# Antibody variants against a bacterial plasmid stabilization protein

The target was a bacterial plasmid stabilization protein with the sequence: MTPAFSVRTDAHFERLARPMRKHHRDFDGFFLRAVEILEIDPFNVTRSHPIKKLTDVPKGKGQYRLRLGRWRFRYDIYGQEVVLIYCGLRREDIYD

The site was a largely helical surface mixing hydrophobic and charged side chains, together with a neighbouring strand and loops.

The starting binder was an antibody Fv: VH: QITLKESGPTLVKPTQTLTLTCTFSGFSLSTSLYGVSWIRQPPGKALEWLASINSDDDKANNPSLKSRLTVTKDTSKNQVVLTMTNMDPVDTATYYCARTNSGYISFAVFGIWGQGTLVTVSS VL: DIQMTQSPSSLSTSVGDRVTITCRASQDIGSYLAWYQQKPGKAPKLLIYAADMLASGVASRFSGSGSGTDFTFTISSLQPEDVATYFCQQSSGDSVTFGQGTKLEIK

Predicted structure:
């Protein structure tokens, strides 16, 4: 189990993540799990991860989506670098 | 493969300054995601966190030791350097560097560790 | 400063037994707790982070639970290779502290 990719976040991700960390105690754990998965198999070549390539999305806009529990992470891959550009919940309603 | 290795003197005298270098590979501190931390362990005792630094040059030091500690990085060499002043025999410990799996101290998790280096402080 | 109190300090039990180790924080740390295994002469190995998330490559017999101030680490069926010292670690504030450790031995 050897990481072959480095993972980073962009400014848009960080703006989204800040309130998520503040209001959701489970975010940091799922974020770290996302990083672990993406360091190893961001293309999901093993087909063992809940990752989907979104065909309607241009590169730079988060072509891949990783689902971890109620959390969604979107990213793009540039050579050996994974850039997380989005994080969010599956659905948030007024009941939260 | 991600690796970290500690290097520096293994014997220092009381009052001397200890300088340890962590050399790592397989990741970079040029991205905001990762950090490197220093943790020590006196023989037979608990782990004690010393200092951390991330890619944005954000630093944190153990408050009980903060006047003695300096942590710096050289991103081009994949190195982090710890300096600890005024060494005392109670500072004898194995010193580890570790990759911090998040660049934030408020959620520091040490997923990958160096092998450690024993530093003995003796007159 | 957040103090971490681990219990028991040592434990001797048999292969196949269920092992439970607890860790208590002096204040609410949410789920910002990790568990490490350390064998003699080796660096610690991360087993669990975020209180209950199993690190990659770690055997499924290890688990964690808890939030706030009270946390539990469990080995569902002790194996010979699990002889080690186990530490909890918090990082919910601007510093990091470790528990004093629990030495686990086989009878």
């Amino acid at each position: 189990m050897t990481p072959a990719f480095s993972v980073r976040t962009d400014a848009h991700f960080e703006r989204l993540a800040r309130p998520m960390r503040k209001h959701h105690r489970d975010f940091d754990g799922f974020f770290l799990r996302a990083v672990e998965i993406l360091e190893i198999d961001p293309f999901n070549v093993t087909r063992s991860h809940p990752i989907k390539k979104l065909t309607d999305v241009p590169k730079g806009k988060g072509q891949y989506r990783l689902r971890l529990g109620r959390w969604r992470f979107r990213y793009d891959i540039y050579g050996q670098e994974v850039v997380l550009i989005y994080c969010g919940l599956r659905r948030e309603d007024i009941y939260d | 493969q991600i690796t970290l290795k500690e290097s520096g003197p293994t014997l220092v005298k009381p009052t001397q300054t200890l300088t340890l270098t962590c050399t790592f590979s397989g990741f970079s501190l040029s991205t905001s995601l990762y950090g490197v931390s220093w943790i020590r362990q006196p023989p037979g005792k608990a782990l004690e966190w010393l200092a951390s630094i991330n890619s944005d040059d954000d630093k944190a030091n153990n408050p009980s030791l903060k006047s003695r500690l300096t942590v710096t990085k050289d991103t081009s060499k994949n190195q982090v350097v710890l300096t600890m002043t005024n060494m005392d025999p109670v500072d004898t410990a194995t010193y580890y560097c570790a990759r911090t799996n998040s660049g934030y101290i408020s959620f520091a998790v040490f997923g990958i560790w160096g092998q450690g280096t024993l530093v003995t402080v003796s007159s | 400063d957040i103090q971490m109190t681990q219990s028991p300090s040592s434990l001797s039990t048999s292969v196949g037994d269920r092992v439970t180790i607890t860790c208590r924080a002096s204040q609410d740390i949410g789920s910002y707790l990790a568990w490490y295994q350390q064998k003699p002469g080796k660096a610690p190995k991360l087993l669990i982070y975020a209180a209950d998330m199993l690190a990659s490559g770690v055997a499924s017999r290890f688990s964690g639970s808890g939030s706030g101030t009270d946390f539990t680490f469990t080995i569902s069926s002790l194996q010979p290779e699990d002889v080690a010292t186990y530490f909890c670690q918090q990082s919910s504030g601007d510093s990091v502290t470790f528990g004093q450790g629990t030495k686990l031995e086989i009878k």

Residues were numbered sequentially along each chain. All structures, and every gain, loss or tie described here, were computational estimates rather than measurements. Each mutant was built from and compared with the best design so far, termed the reference.

## Light-chain tyrosine 49 to methionine

Changing light-chain tyrosine 49 to methionine gave a mutant far inferior by the score. This framework tyrosine had rested against target Leu32, Arg33 and Glu36, hydrogen bonding to the last two. The mutant could not be placed reliably, perhaps because methionine lacks both ring and hydroxyl.

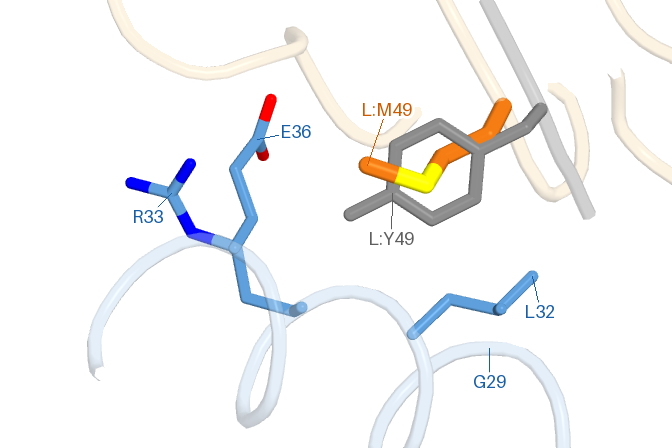
Light-chain tyrosine 49 (gray) to methionine (orange), with target Gly29, Leu32, Arg33 and Glu36 (blue). Each close-up shows one of several predicted models, with close polar atoms joined by dashes; the text follows the consensus of the predictions, so the two can differ.

## Heavy-chain serine 106 to threonine and light-chain tyrosine 49 to phenylalanine

Heavy-chain serine 106 to threonine, paired with light-chain tyrosine 49 to phenylalanine, was inferior. In CDR-H3, threonine lost the serine's hydrogen bond to target Arg21. Phenylalanine still lay against target Leu32 and Arg33 but made none of the tyrosine's hydrogen bonds. Either loss could have been responsible.

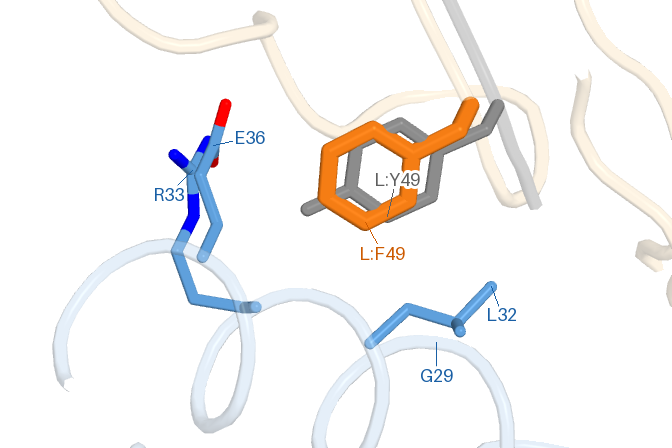
Light-chain tyrosine 49 to phenylalanine, with target Leu32, Arg33 and Glu36.

## Heavy-chain tyrosine 104 to asparagine and phenylalanine 107 to aspartate

Together, heavy-chain tyrosine 104 to asparagine and phenylalanine 107 to aspartate proved markedly inferior. The first CDR-H3 residue had contacted target Glu14 and Arg21, the second target Asp28 and Leu32. No dependable complex was predicted. Aspartate may have repelled target Asp28, although the edits were not separated.

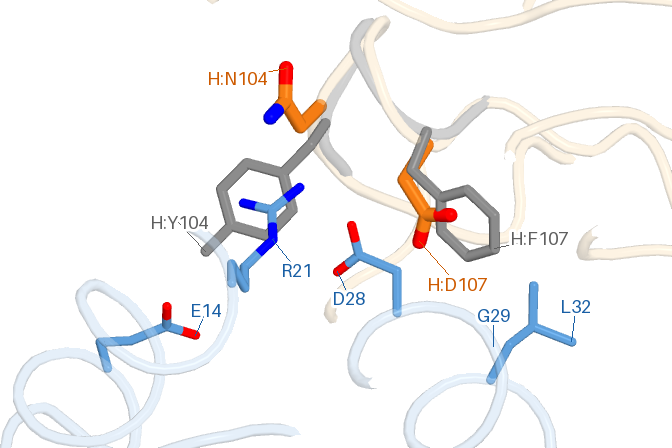
Heavy-chain tyrosine 104 to asparagine and phenylalanine 107 to aspartate, overlaid on the reference pose, with target Glu14, Arg21, Asp28 and Leu32.

## Heavy-chain tyrosine 34 to methionine

By the score, heavy-chain tyrosine 34 to methionine was far inferior. The CDR-H1 tyrosine had hydrogen bonded to target Glu39 and the backbone of target Val7, linking helix and strand. Methionine has no equivalent polar group, which may explain why the binding mode became uncertain.

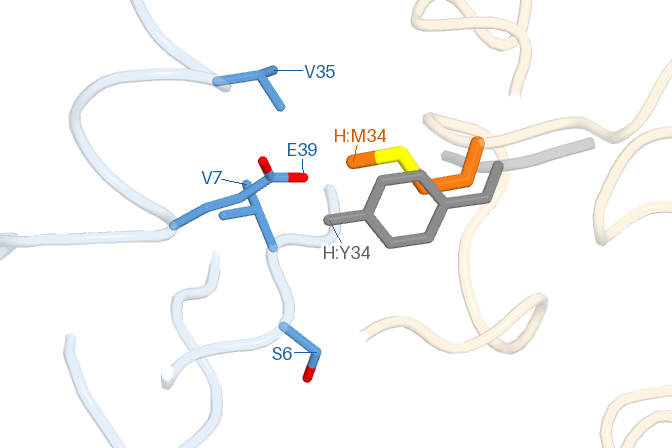
Heavy-chain tyrosine 34 to methionine, with target Val7, Val35 and Glu39.

## Light-chain tyrosine 32 to glutamate

The mutant carrying light-chain tyrosine 32 to glutamate was greatly inferior. In CDR-L1, the tyrosine had leaned on target Asp28 and hydrogen bonded to it. Glutamate presumably set like charges side by side, but the model was too uncertain to show this.

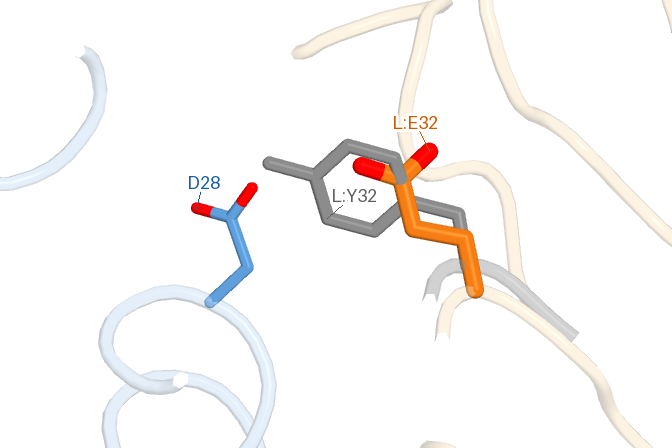
Light-chain tyrosine 32 to glutamate, with target Asp28.

## Heavy-chain tyrosine 104 to glutamine

Heavy-chain tyrosine 104 to glutamine was comparable to the reference and was not retained. Glutamine stayed against target Arg21 but gave up the hydrogen bond to target Glu14, suggesting that this bond contributed little.

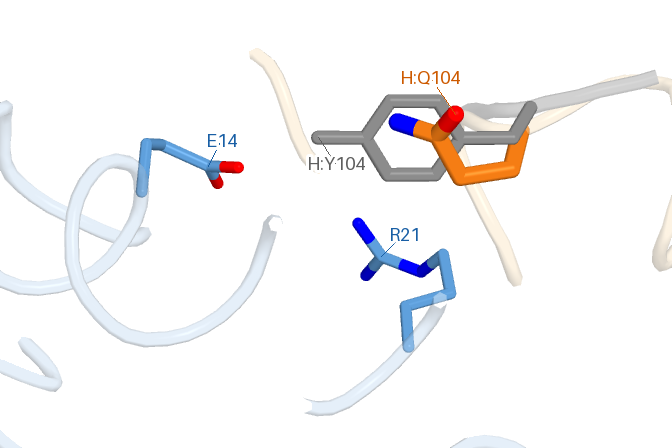
Heavy-chain tyrosine 104 to glutamine, with target Glu14 and Arg21.

## Heavy-chain leucine 33 to valine

Changing heavy-chain leucine 33 to valine gave a mutant far superior by the score, which became the reference. The CDR-H1 leucine had touched target Val7, Phe31 and Val35. Valine kept these contacts, reached target Arg8 and formed a backbone-to-backbone hydrogen bond with target Val7. Heavy-chain Tyr34 also gained contact with target Val35, and heavy-chain Tyr104 with target Phe31. The shorter, beta-branched side chain favors an extended backbone and probably let the loop settle against the target strand.

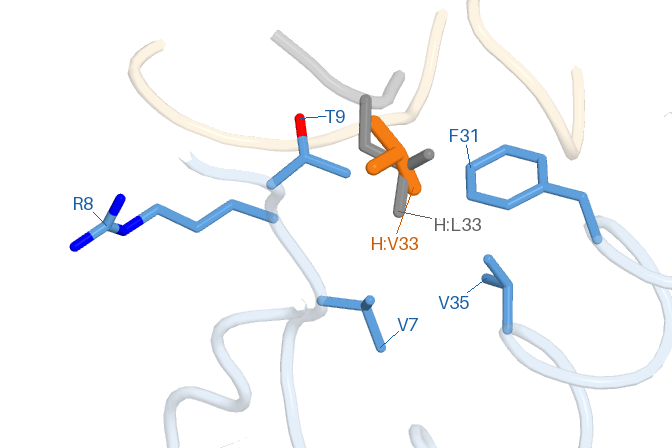
Heavy-chain leucine 33 to valine, with target Val7, Arg8, Phe31 and Val35.

## Light-chain methionine 53 to tyrosine

Light-chain methionine 53 to tyrosine was inferior by a wide margin. The CDR-L2 methionine had covered target Gly29 and Phe30, whereas the mutant had no reliable placement. This nonpolar patch may have been unable to accommodate a rigid ring tipped with a hydroxyl.

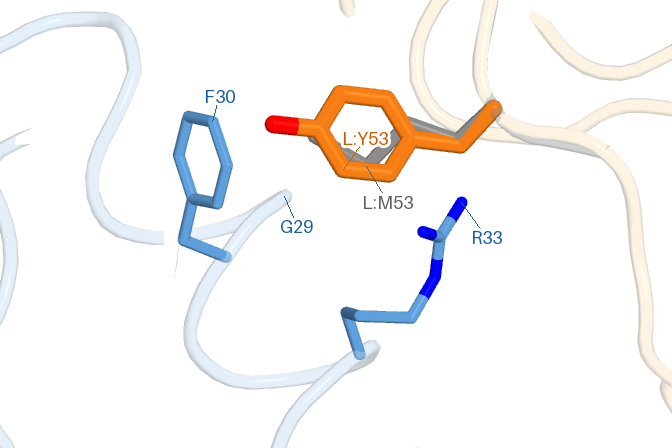
Light-chain methionine 53 to tyrosine, overlaid on the reference pose, with target Gly29, Phe30 and Arg33.

## Light-chain glycine 30 to tyrosine

The edit of light-chain glycine 30 to tyrosine was superior and was carried forward. Glycine in CDR-L1 had only grazed target Arg25, while tyrosine lay against that loop residue and hydrogen bonded to it. The salt bridge from light-chain Asp28 to the same arginine disappeared, so the new contact apparently more than compensated.

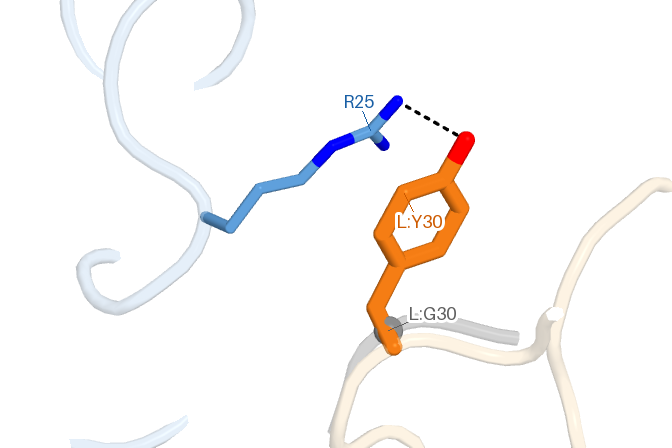
Light-chain glycine 30 to tyrosine, with target Arg25.

## Heavy-chain tyrosine 104 to phenylalanine

By the score, heavy-chain tyrosine 104 to phenylalanine was roughly equivalent, and the reference stood. Both rings met target Arg21 and Phe31. Phenylalanine also reached target Phe27 and Asp28, but the broader contact brought no evident benefit.

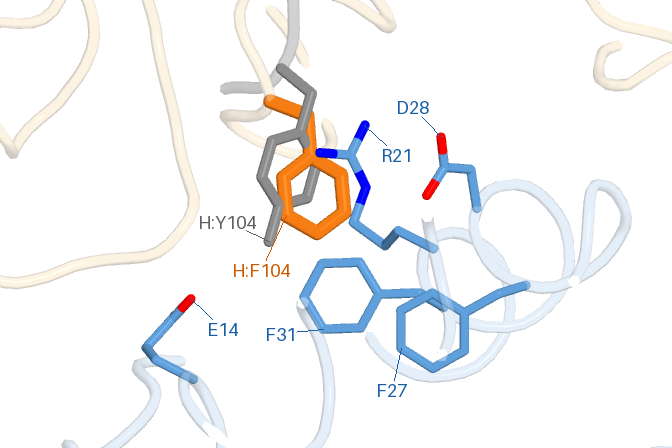
Heavy-chain tyrosine 104 to phenylalanine, with target Arg21, Phe27, Asp28 and Phe31.

## Heavy-chain aspartate 56 to arginine and light-chain methionine 53 to phenylalanine

Combining heavy-chain aspartate 56 to arginine with light-chain methionine 53 to phenylalanine produced a superior mutant, and both edits were kept. The CDR-H2 aspartate had lacked a stable target partner, whereas arginine formed a salt bridge with target Glu14. Heavy-chain Tyr104 also regained its hydrogen bond to that glutamate. Phenylalanine preserved the contacts with target Gly29 and Phe30 and added target Arg33, without the hydroxyl of the earlier tyrosine. Neither edit could be credited alone.

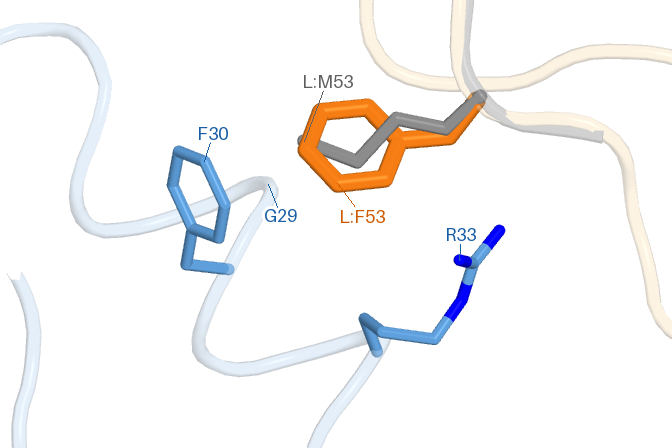
Light-chain methionine 53 to phenylalanine, with target Gly29, Phe30 and Arg33.

## Heavy-chain tyrosine 104 to phenylalanine in the updated reference

Repeated in this background, heavy-chain tyrosine 104 to phenylalanine was again on a par with the reference and was not adopted. The ring remained against target Arg21 and Phe31, and the lost hydrogen bond to target Glu14 once more seemed dispensable.

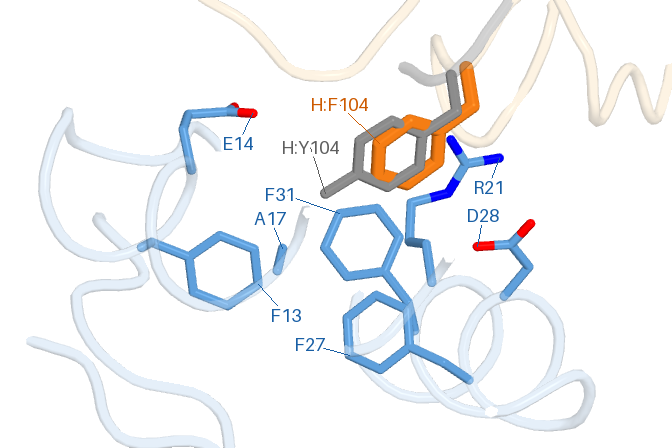
Heavy-chain tyrosine 104 to phenylalanine, with target Glu14, Arg21 and Phe31.

## Heavy-chain tyrosine 34 to glutamine and arginine 99 to lysine

Heavy-chain tyrosine 34 to glutamine with arginine 99 to lysine was far inferior by the score. Both original residues had engaged target Glu39, the tyrosine through a hydrogen bond and the CDR-H3 arginine through a salt bridge. The shorter replacements may have failed to reach it, but no trustworthy arrangement emerged and their separate effects were unresolved.

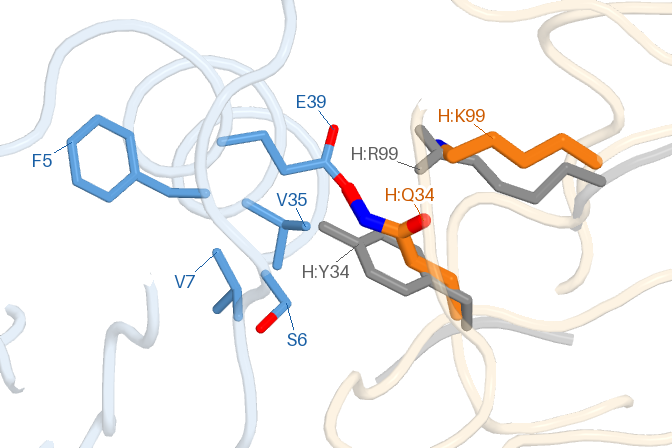
Heavy-chain tyrosine 34 to glutamine and arginine 99 to lysine, with target Val7, Val35 and Glu39.

## Heavy-chain serine 32 to glycine and light-chain phenylalanine 53 to valine

Pairing heavy-chain serine 32 to glycine with light-chain phenylalanine 53 to valine left the mutant markedly inferior. The CDR-H1 position only brushed the target strand before and after. Valine lost target Gly29 and Phe30 and scarcely reached target Arg33. Among other shifts, light-chain Tyr32 lost its hydrogen bond to target Asp28. Valine was plausibly too small, though glycine could also have loosened its loop.

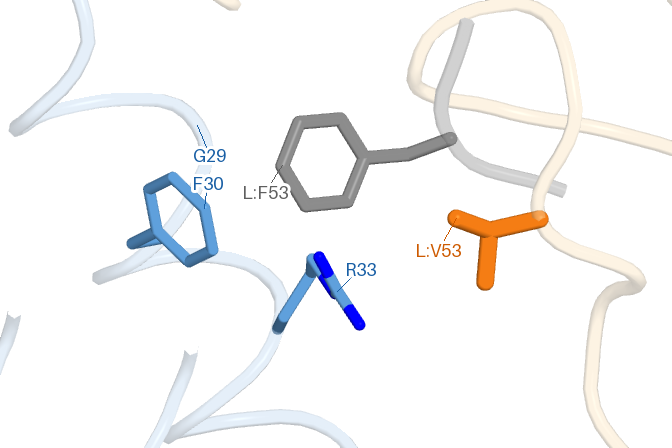
Light-chain phenylalanine 53 to valine, with target Gly29, Phe30 and Arg33.

## Heavy-chain tyrosine 34 to arginine

The mutant with heavy-chain tyrosine 34 to arginine was inferior. Arginine formed a salt bridge with target Glu39 but lost the tyrosine's contacts with target Val7 and Val35. Neighbouring heavy-chain Val33 also stopped packing against target Val7 and Phe31. Charge pairing apparently replaced only part of the tyrosine's role.

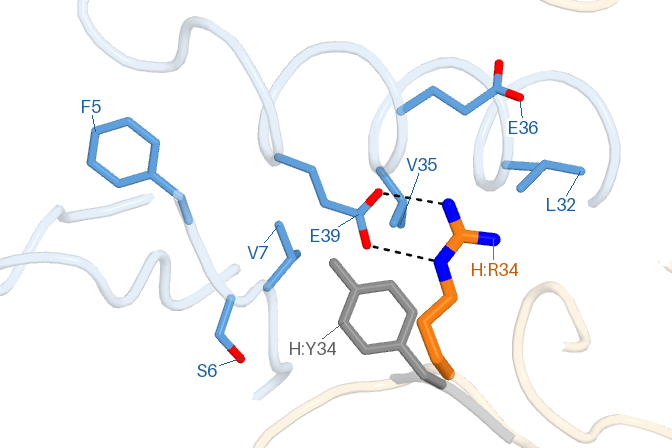
Heavy-chain tyrosine 34 to arginine, with target Val7, Val35 and Glu39.

## Heavy-chain valine 33 to leucine

Changing heavy-chain valine 33 to leucine, the starting residue, was inferior by the score. Leucine held on to target Phe31 and Val35 but lost target Val7 and Arg8, including the backbone hydrogen bond. This supported the inference that the smaller residue helped the loop meet the strand.

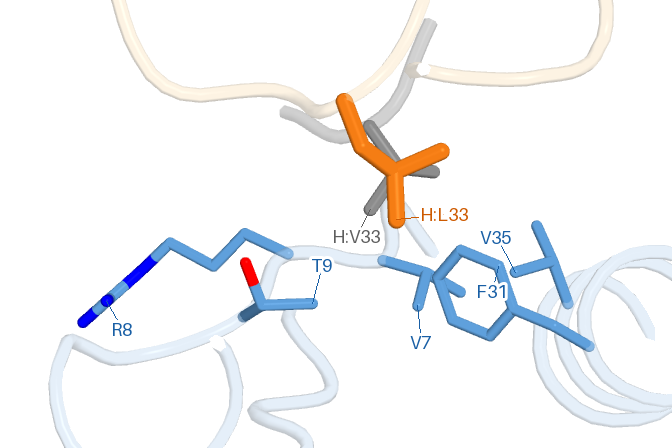
Heavy-chain valine 33 to leucine, with target Val7, Arg8, Phe31 and Val35.

## Final design and predicted preferences

The best design carried heavy-chain Val33 and Arg56 with light-chain Tyr30 and Phe53. It was far superior to the start by the score, and its interface was predicted with confidence.

Final sequence: VH: QITLKESGPTLVKPTQTLTLTCTFSGFSLSTSVYGVSWIRQPPGKALEWLASINSRDDKANNPSLKSRLTVTKDTSKNQVVLTMTNMDPVDTATYYCARTNSGYISFAVFGIWGQGTLVTVSS VL: DIQMTQSPSSLSTSVGDRVTITCRASQDIYSYLAWYQQKPGKAPKLLIYAADFLASGVASRFSGSGSGTDFTFTISSLQPEDVATYFCQQSSGDSVTFGQGTKLEIK

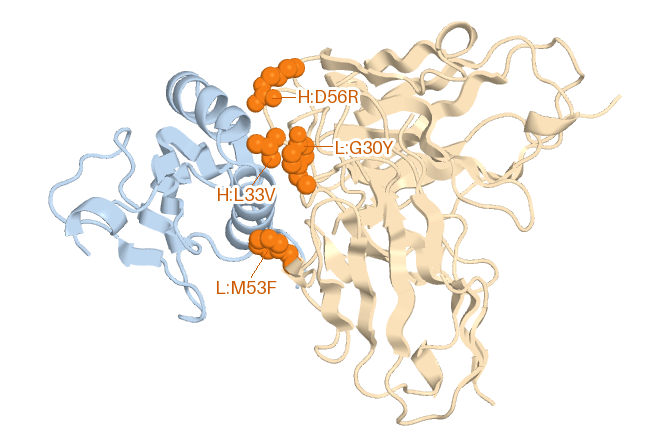
The final complex, with the target pale blue, the binder pale orange and side chains differing from the start as orange spheres.

The predictions favored an interface carried by tyrosines that both packed and hydrogen bonded: heavy-chain Tyr34 between target Val7 and Glu39, light-chain Tyr32 at target Asp28, and light-chain Tyr49 at target Arg33 and Glu36. They also favored compact valine at heavy-chain 33, beside the target strand, and tyrosine at light-chain 30, against target Arg25.

Phenylalanine at light-chain 53, over target Gly29 and Phe30, and arginine at heavy-chain 56, opposite target Glu14, were favored as a pair. Support for keeping heavy-chain Arg99, Ser106 and Phe107 likewise came only from paired edits. Heavy-chain 104 was tolerant, accepting glutamine or phenylalanine.

The predictions disfavored acidic side chains facing target Asp28, leucine at heavy-chain 33, tyrosine and possibly small residues at light-chain 53, and every tested mutant that replaced heavy-chain Tyr34 or light-chain Tyr32 or Tyr49.